Engineering an antibody Fv against the Toprim domain of RecR

The starting design was an antibody Fv whose VH and VL loops lay across a largely helical face of the Toprim domain of recombination protein RecR from Levilactobacillus brevis.

Target sequence: THVLVVEQPKDIMVMEKMKEYHGLYHVLHGVMSPIEGKGPEDLNIASLINRLQQNPNIKEVIIATNATPEGEATAMYLSRLIKPAGIKVTRLAHGLS

Starting design: VH: EVQLLESGGGLVQPGGSLRLSCAASGFTDYIFGISWVRQAPGKGLEWVSAIILRNGNTYYADSVKGRFTISRDNSKNTLYLQMNSLRAEDTAVYYCAKKYLTRIYWGQGTLVTVSS VL: DIQMTQSPSSLSASVGDRVTITCRASQSNVFGWNWYQQKPGKAPKLLIYAASRLDSGVPSRFSGSGSGTDFTLTISSLQPEDFATYYCQQDDEFVRLTFGQGTKVEIK

A model of the two together, with the target as the first chain:
């Protein structure tokens, strides 16, 4: 059981068109940006954490934020947070669009 | 709201043992860590130990490895720090600290004094 | 392992002075960078989080700036209640909490 983490709701449609992913999605509704003053509290990270805690069958989180500096920073934050809790974290190499 | 209350501090001789407790409530997150952080008189803040409640993984500063053990009581939502083979340099106020997102929530601390 | 170098270790200043405290980290972590104020006998109090965001109720004379490995806390016009010790803090994997050694701000 997997959760694919995306930046925006539209990214779900991109993934669904590829028809290679068949798991759950989680939408952050943005990325972390120090310049814009956006931190983890401004994204749907709290809800992701709650979801992982409520659903022990989720064994892997796949991070599909875009390959931008902000998307990579967000991926690094999530990876550093989630891996110590014993959940596998995988980073997609390509942005979604 | 996150509430942390430390207890169990006191005076102990070098080589002795002491167990600190932290009553922790007001959070539902078990993925971010809970830590013990200490501060010797007139000195800075030093991280001591942490536990991740989801999987029970524990972590220690090199200065306390092999002497201190962090644990929890599942039935009481209480965090413990068992301190053995205490030394004078372990004298400090010990804080329980809960990480959540970018914030750290602190208790008020409990004083441990190690002296003859 | 992250090492934090905070400078200066102490300073003397007068009310009204502009005070600047710096931290340098051995590794970049822009999102876990915080500043704390601590007065004797009290737990640390959060001032700045996410490098530059003021915590609720913190006066606007406090500001944070910086990115990468270099971060600065500024007090634009020092007040009597600001004489305290200040700490920077950065996580390295959300388990260990890494603090600077502190900067004591004293009355000149």
């Amino acid at each position: 059981t997997h959760v694919l983490v995306v930046e925006q709701p539209k990214d779900i449609m991109v993934m669904e068109k590829m028809k290679e992913y068949h798991g759950l999605y989680h939408v952050l509704h943005g990325v972390m940006s120090p310049i814009e003053g956006k931190g983890p509290e401004d994204l749907n990270i709290a809800s992701l954490i709650n979801r992982l805690q409520q659903n022990p069958n989720i064994k892997e989180v796949i991070i599909a934020t875009n390959a931008t500096p902000e998307g990579e920073a967000t991926a690094m934050y999530l990876s550093r947070l989630i891996k110590p809790a014993g959940i596998k974290v995988t980073r997609l190499a390509h942005g979604l669009s | 709201e996150v509430q942390l209350l430390e207890s169990g501090g006191g005076l102990v001789q070098p080589g002795g043992s002491l167990r600190l407790s932290c009553a922790a409530s007001g959070f539902t997150d078990y993925i971010f860590g809970i830590s013990w952080v200490r501060q010797a008189p007139g000195k800075g803040l030093e991280w001591v130990s942490a536990i991740i409640l989801r999987n029970g993984n524990t972590y220690y500063a090199d200065s306390v490895k092999g002497r201190f053990t962090i644990s929890r009581d599942n039935s009481k939502n209480t965090l413990y720090l068992q301190m053995n083979s205490l030394r004078a340099e372990d004298t400090a106020v010990y804080y329980c600290a809960k990480k959540y997102l970018t914030r750290i929530y602190w208790g008020q601390g409990t004083l441990v004094t190690v002296s003859s | 392992d992250i090492q934090m170098t905070q400078s200066p270790s102490s300073l003397s200043a007068s009310v009204g002075d502009r005070v600047t405290i710096t931290c340098r980290a051995s590794q970049s972590n822009v999102f876990g960078w915080n500043w704390y104020q601590q007065k004797p006998g009290k737990a640390p109090k959060l001032l700045i989080y996410a490098a530059s965001r003021l915590d609720s109720g913190v006066p606007s004379r406090f500001s944070g700036s910086g990115s990468g490995t270099d971060f600065t806390l500024t007090i634009s016009s020092l007040q009597p209640e600001d004489f305290a010790t200040y700490y920077c803090q950065q996580d390295d994997e959300f388990v260990r909490l890494t603090f600077g050694q502190g900067t004591k701000v004293e009355i000149k």

Numbering runs sequentially along each chain rather than by an antibody scheme. Binder residues are marked VH or VL, and unmarked residues belong to the target. All structures and binding effects described here were computed, not measured.

At the centre of the interface, VH Ile31 and VH Phe32 covered a hydrophobic patch including Ile49 and Leu81, while VH Leu101 rested against Pro40, Glu41 and Ile45. CDR-H2 formed hydrogen bonds with the backbone of Pro84 and Ala85. VL Phe94 lay against Tyr77, Arg80 and Leu81, VL Phe31 reached Met32, Pro34 and Ala73, and VL Arg53 formed a salt bridge with Asp42. Each candidate was made from, and compared with, the best design so far, called the working design.

The first mutation, VH K99R in CDR-H3, was predicted to be inconsequential for binding. Neither lysine nor arginine made steady contact with the target, so the larger positive group had no evident partner. Nearby contacts shifted, with VH Leu101 exchanging Glu41 and Ile45 for Ala46, but the starting design was retained.

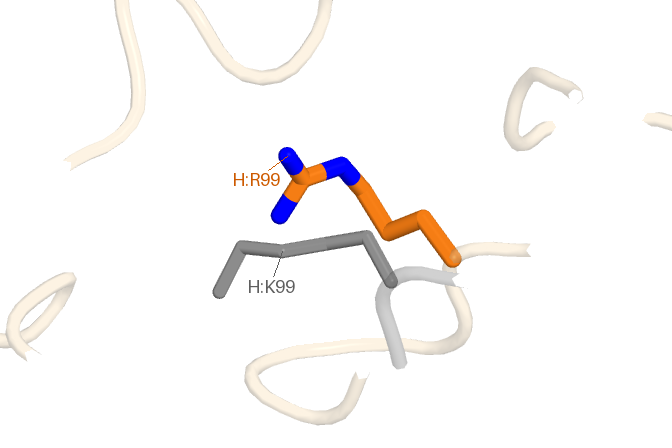
VH K99R, with no target residue near enough to draw; in the close-ups the old side chain is gray, the new one orange and target residues blue. Throughout, dashed lines are the polar contacts of just the one model drawn; only those that persist from model to model count as bonds in the text.

A candidate carrying VH Y100W, at the next position, matched the working design in predicted binding. The tyrosine had only grazed Ala46, whereas the larger tryptophan ring lay against both Ala46 and Ile49. The helix could apparently accommodate more bulk here without rewarding it, and tyrosine was kept.

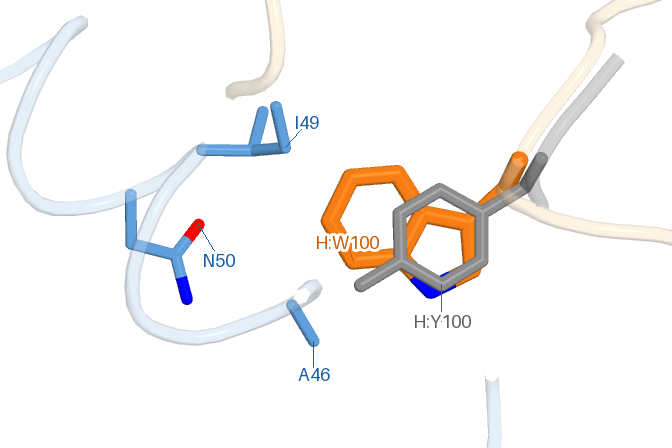
VH Y100W beside target Ala46, Ile49 and Asn50.

With VH L101G, predicted affinity worsened greatly. The leucine had reached from CDR-H3 to Pro40, Glu41 and Ile45, and the glycine candidate could not be placed reliably on the target. Glycine removes the side chain and makes a loop more flexible, so the change probably cost a hydrophobic anchor and may also have loosened the loop. It was discarded.

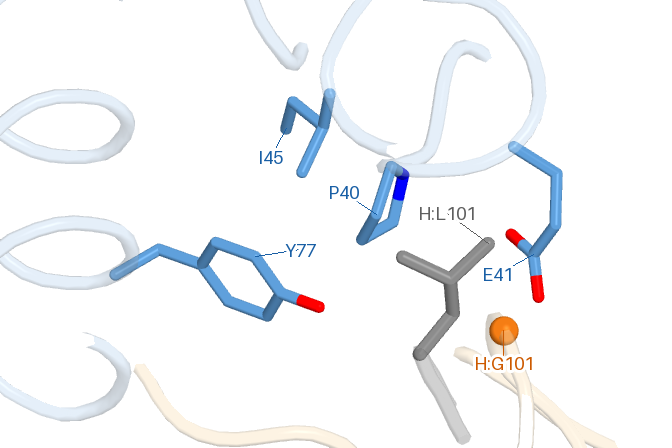
VH L101G laid onto the earlier design's pose, with target Pro40, Glu41, Ile45 and Tyr77.

When VH D29V was modelled in CDR-H1, it appeared to leave binding unaffected. The aspartate had rested against Ile49, while valine only brushed Ile49 and Gln53. A nonpolar side chain might seem the better neighbour for isoleucine, but this one made little contact. A salt bridge also appeared between VL Asp92 and Arg80, without net benefit, and the mutation was set aside.

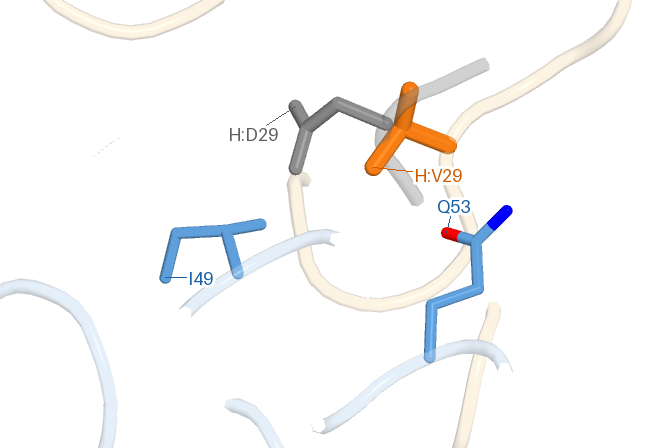
VH D29V near target Ile49 and Gln53.

The neighbouring mutation, VH Y30D, was predicted to be beneficial for binding. The tyrosine had touched Gln53 and formed a backbone hydrogen bond with it; aspartate kept the contact but lost the bond. Meanwhile, VH Arg54 moved its hydrogen bond from the backbone of Ala85 to that of Leu52. A small polar residue may have suited this spot beside a glutamine, although the contacts did not clearly explain the gain. This candidate became the working design.

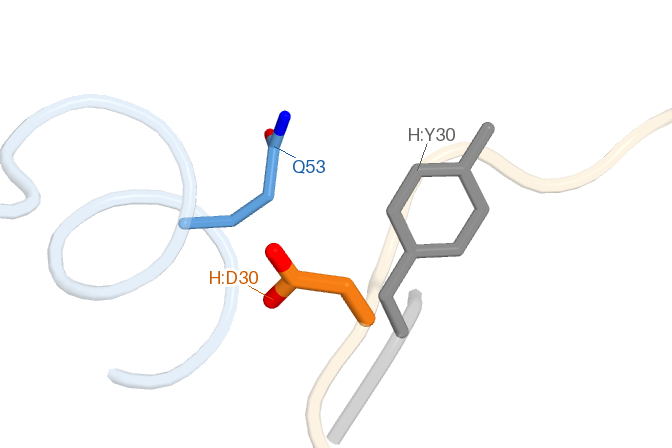
VH Y30D beside target Gln53.

A candidate combining VH Y100P and VL D92E underperformed the working design in predicted binding. VH Tyr100 had been in slight contact with Ala46, and VL Asp92, in CDR-L3, now had a salt bridge with Arg80. Neither replacement engaged the target steadily, and VH Leu101 lost contact with Glu41 and Ile45. Proline may have distorted CDR-H3, or glutamate may have misplaced the charge, but this candidate could not separate the two effects. Both mutations were dropped.

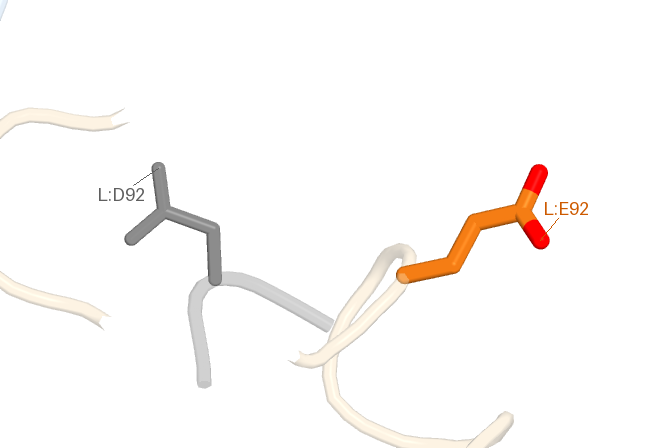
VL D92E, with the old binder laid onto the new pose and no target residue near enough to draw.

With VH F32L in CDR-H1, predicted affinity improved. Phenylalanine had spanned Ile49 and Leu81, whereas leucine touched only Leu81. VH Leu101 gained Ala46 and Leu81 while giving up Ile45, and VH Arg54 lost Ile87. The smaller, still hydrophobic side chain perhaps let the two VH loops settle more comfortably around Leu81. The mutation was carried forward.

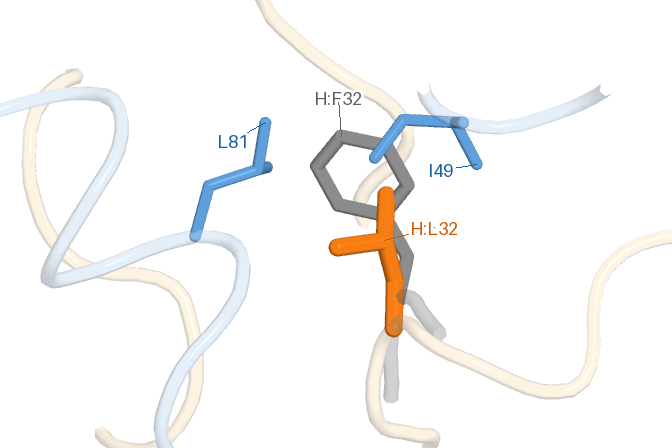
VH F32L with target Ile49 and Leu81.

In the model, VL V30L in CDR-L1 appeared to make no difference to binding. Valine had touched Pro34, and the longer leucine reached Ala73 and Met76 instead. One nonpolar contact surface seemed to have been traded for another of similar value, so valine stayed.

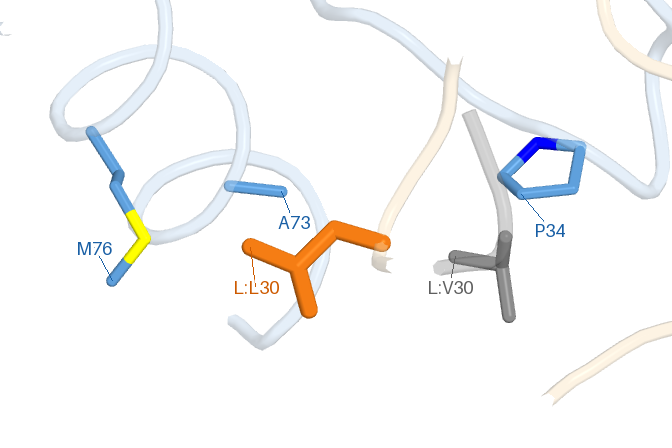
VL V30L with target Pro34, Ala73 and Met76.

The CDR-H2 mutation VH Y59I was predicted to be very harmful to binding. Tyrosine had only skimmed Pro84, isoleucine made no steady contact, and VH Thr102 no longer rested against Glu41. These small changes did not account for so large a loss. The aromatic ring may have supported the surrounding binder loops, a role that target contacts would not reveal. Tyrosine was retained.

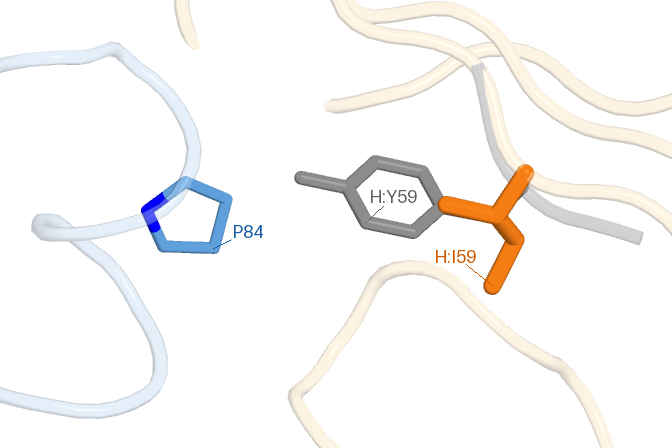
VH Y59I near target Pro84.

A candidate carrying VL F31L and VL Y49R outperformed the working design in predicted binding. In CDR-L1, phenylalanine had touched Met32, Ser33, Pro34 and Ala73; leucine lay along the helix instead, against Ala73, Met76 and Tyr77. At the framework position, tyrosine had scarcely reached Glu41, while arginine formed a salt bridge with it.

The surrounding contacts adjusted too. VH Tyr100 met Ile49, VH Leu101 returned from Leu81 to Ile45, VL Asn29 gained a backbone hydrogen bond with Arg80, and VH Thr102 let go of Glu41. Both hydrophobic fit and charge pairing were plausible contributors, but neither mutation was tested alone. The pair entered the working design.

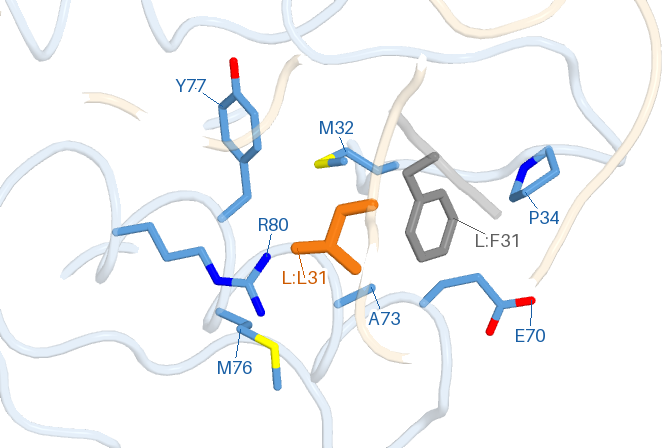
VL F31L with target Met32, Pro34, Glu70, Ala73, Met76, Tyr77 and Arg80.

With VH N55I in CDR-H2, predicted affinity was maintained. Asparagine had formed hydrogen bonds with the backbone of Pro84 and Ala85 at the end of a helix. The isoleucine side chain could not do this, but it lay against Ala85 and Gly86. Nonpolar contact apparently made up for the lost bonds, and asparagine remained in place.

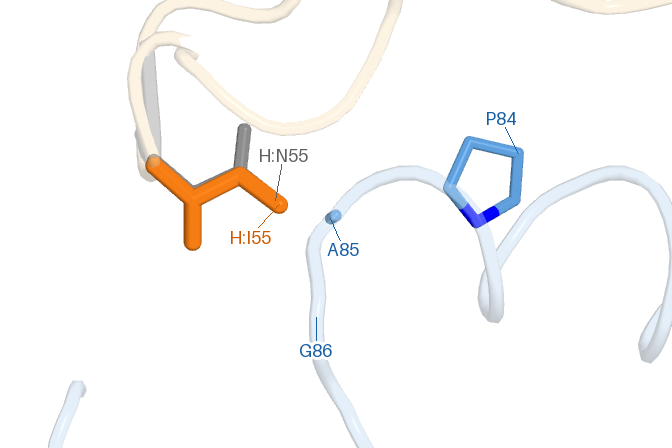
VH N55I beside target Pro84, Ala85 and Gly86.

Modelled together, VL R49K and VL A50L appeared to leave binding unchanged. Lysine preserved the arginine's salt bridge with Glu41, suggesting that either positive side chain could serve. In CDR-L2, alanine had been at the edge of Glu41, and leucine reached Gly39. VH Thr102 regained its hydrogen bond with Glu41, while VL Arg53 lost a salt bridge it had been making with that residue. Neither mutation was adopted.

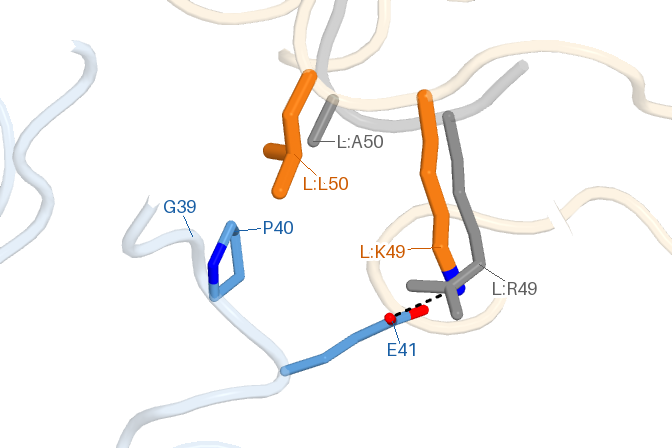
VL A50L and VL R49K near target Gly39, Pro40 and Glu41.

On its own, VL D92E was predicted to be harmful to binding. Aspartate had rested against Tyr77 and paired with Arg80, whereas glutamate made only marginal contact with Arg80. The hydrogen bond from VL Asn29 to Arg80 also disappeared, as did the salt bridge from VL Arg53 to Glu41, and new contacts elsewhere did not compensate. Because the charge was unchanged, the extra methylene probably spoiled the geometry. It may likewise have contributed to the earlier loss alongside VH Y100P. Aspartate was kept.

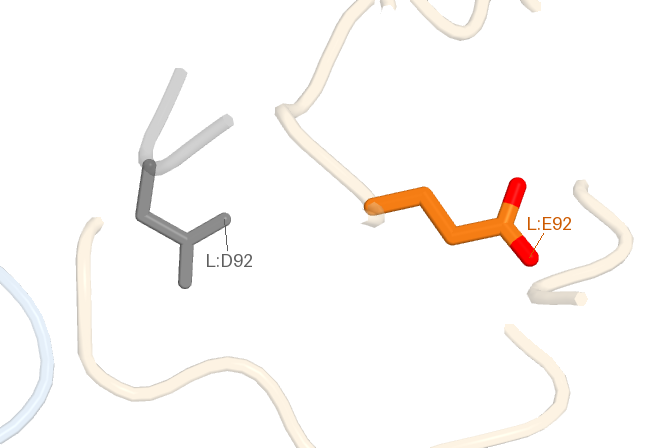
VL D92E, shown with the old binder placed on the new pose and no target residue within drawing range.

A candidate with VH D29E and VH L101S fell far below the working design in predicted binding. The aspartate had lightly touched Ile49 and Gln53, and glutamate brushed only Gln53. The leucine had rested against Ile45, while serine made no steady contact. VH Thr28 and VL Asn29 also lost their hydrogen bonds with the target, and VH Tyr100 left Ile49. The earlier glycine result made loss of the hydrophobic leucine the likelier cause, although a contribution from VH D29E could not be excluded. The candidate was discarded.

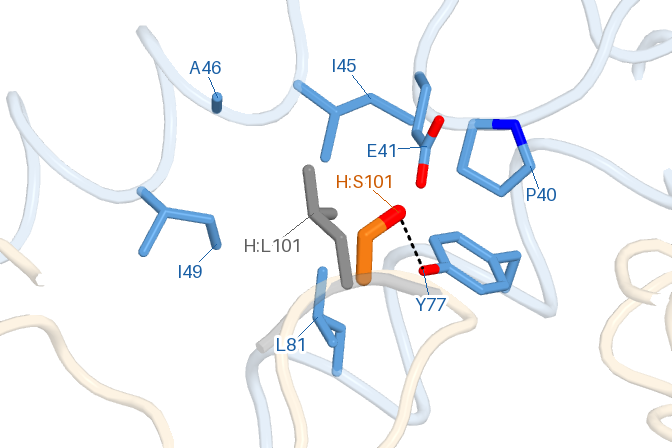
VH L101S with target Pro40, Glu41, Ile45, Ala46, Ile49, Tyr77 and Leu81.

With VL V95P in CDR-L3, predicted affinity worsened. Valine and proline both lay against Pro84, so the difference seemed to arise elsewhere. VL Asp92 gained a backbone hydrogen bond with Arg80, VL Phe94 reached Pro84 and VH Thr102 bonded to Glu41. However, VH Tyr100 lost Ile49, VL Asn29 lost Arg80 and VL Leu31 lost Met76. Proline's constrained backbone may have reshaped the loop and shifted its neighbours. Valine was retained.

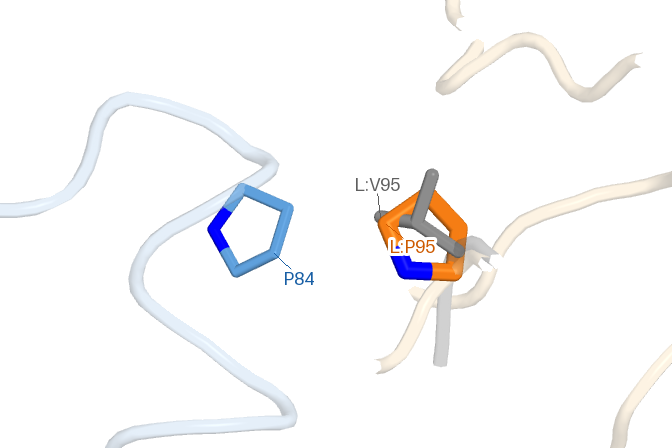
VL V95P beside target Pro84.

The best design overall therefore carried VH Y30D, VH F32L, VL F31L and VL Y49R. It was predicted to bind far better than the starting design, and its interface was modelled with confidence.

Final design: VH: EVQLLESGGGLVQPGGSLRLSCAASGFTDDILGISWVRQAPGKGLEWVSAIILRNGNTYYADSVKGRFTISRDNSKNTLYLQMNSLRAEDTAVYYCAKKYLTRIYWGQGTLVTVSS VL: DIQMTQSPSSLSASVGDRVTITCRASQSNVLGWNWYQQKPGKAPKLLIRAASRLDSGVPSRFSGSGSGTDFTLTISSLQPEDFATYYCQQDDEFVRLTFGQGTKVEIK

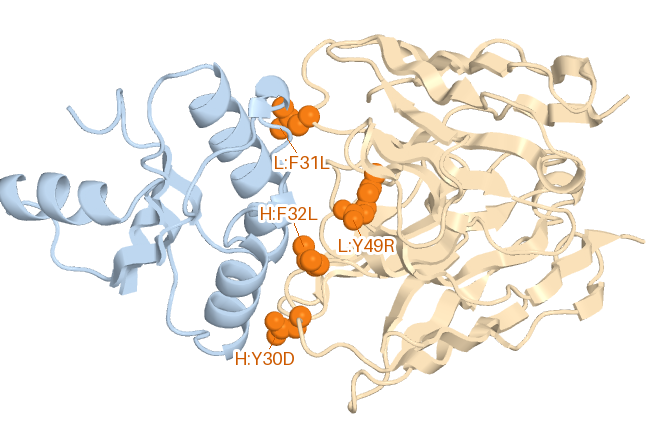
The whole final complex, with the target pale blue, the binder pale orange and side chains that differ from the start as orange spheres.

For this target, the predictions favored hydrophobic side chains fitted to the helical face. VH Ile31 covered Ile49, Leu52 and Ala85, VH Leu101 met Ile45, and VL Phe94 covered Tyr77, Arg80 and Leu81, although the isoleucine and phenylalanine were never varied. Leucine was preferred to phenylalanine at VH 32, beside Leu81, and aspartate to tyrosine at VH 30, near Gln53. Leucine at VL 31, against Ala73, Met76 and Tyr77, was favored jointly with arginine at VL 49.

Around this core, the favored designs placed positive side chains at VL 49 and VL 53, facing Glu41 and Asp42, and a short acidic aspartate at VL 92, facing Arg80. Added bulk at VH 100 or VL 30 brought no predicted gain. The predictions argued against glycine, and probably serine, at VH 101, against replacing VH Tyr59 with isoleucine, against lengthening VL Asp92 to glutamate, and against proline at VL 95.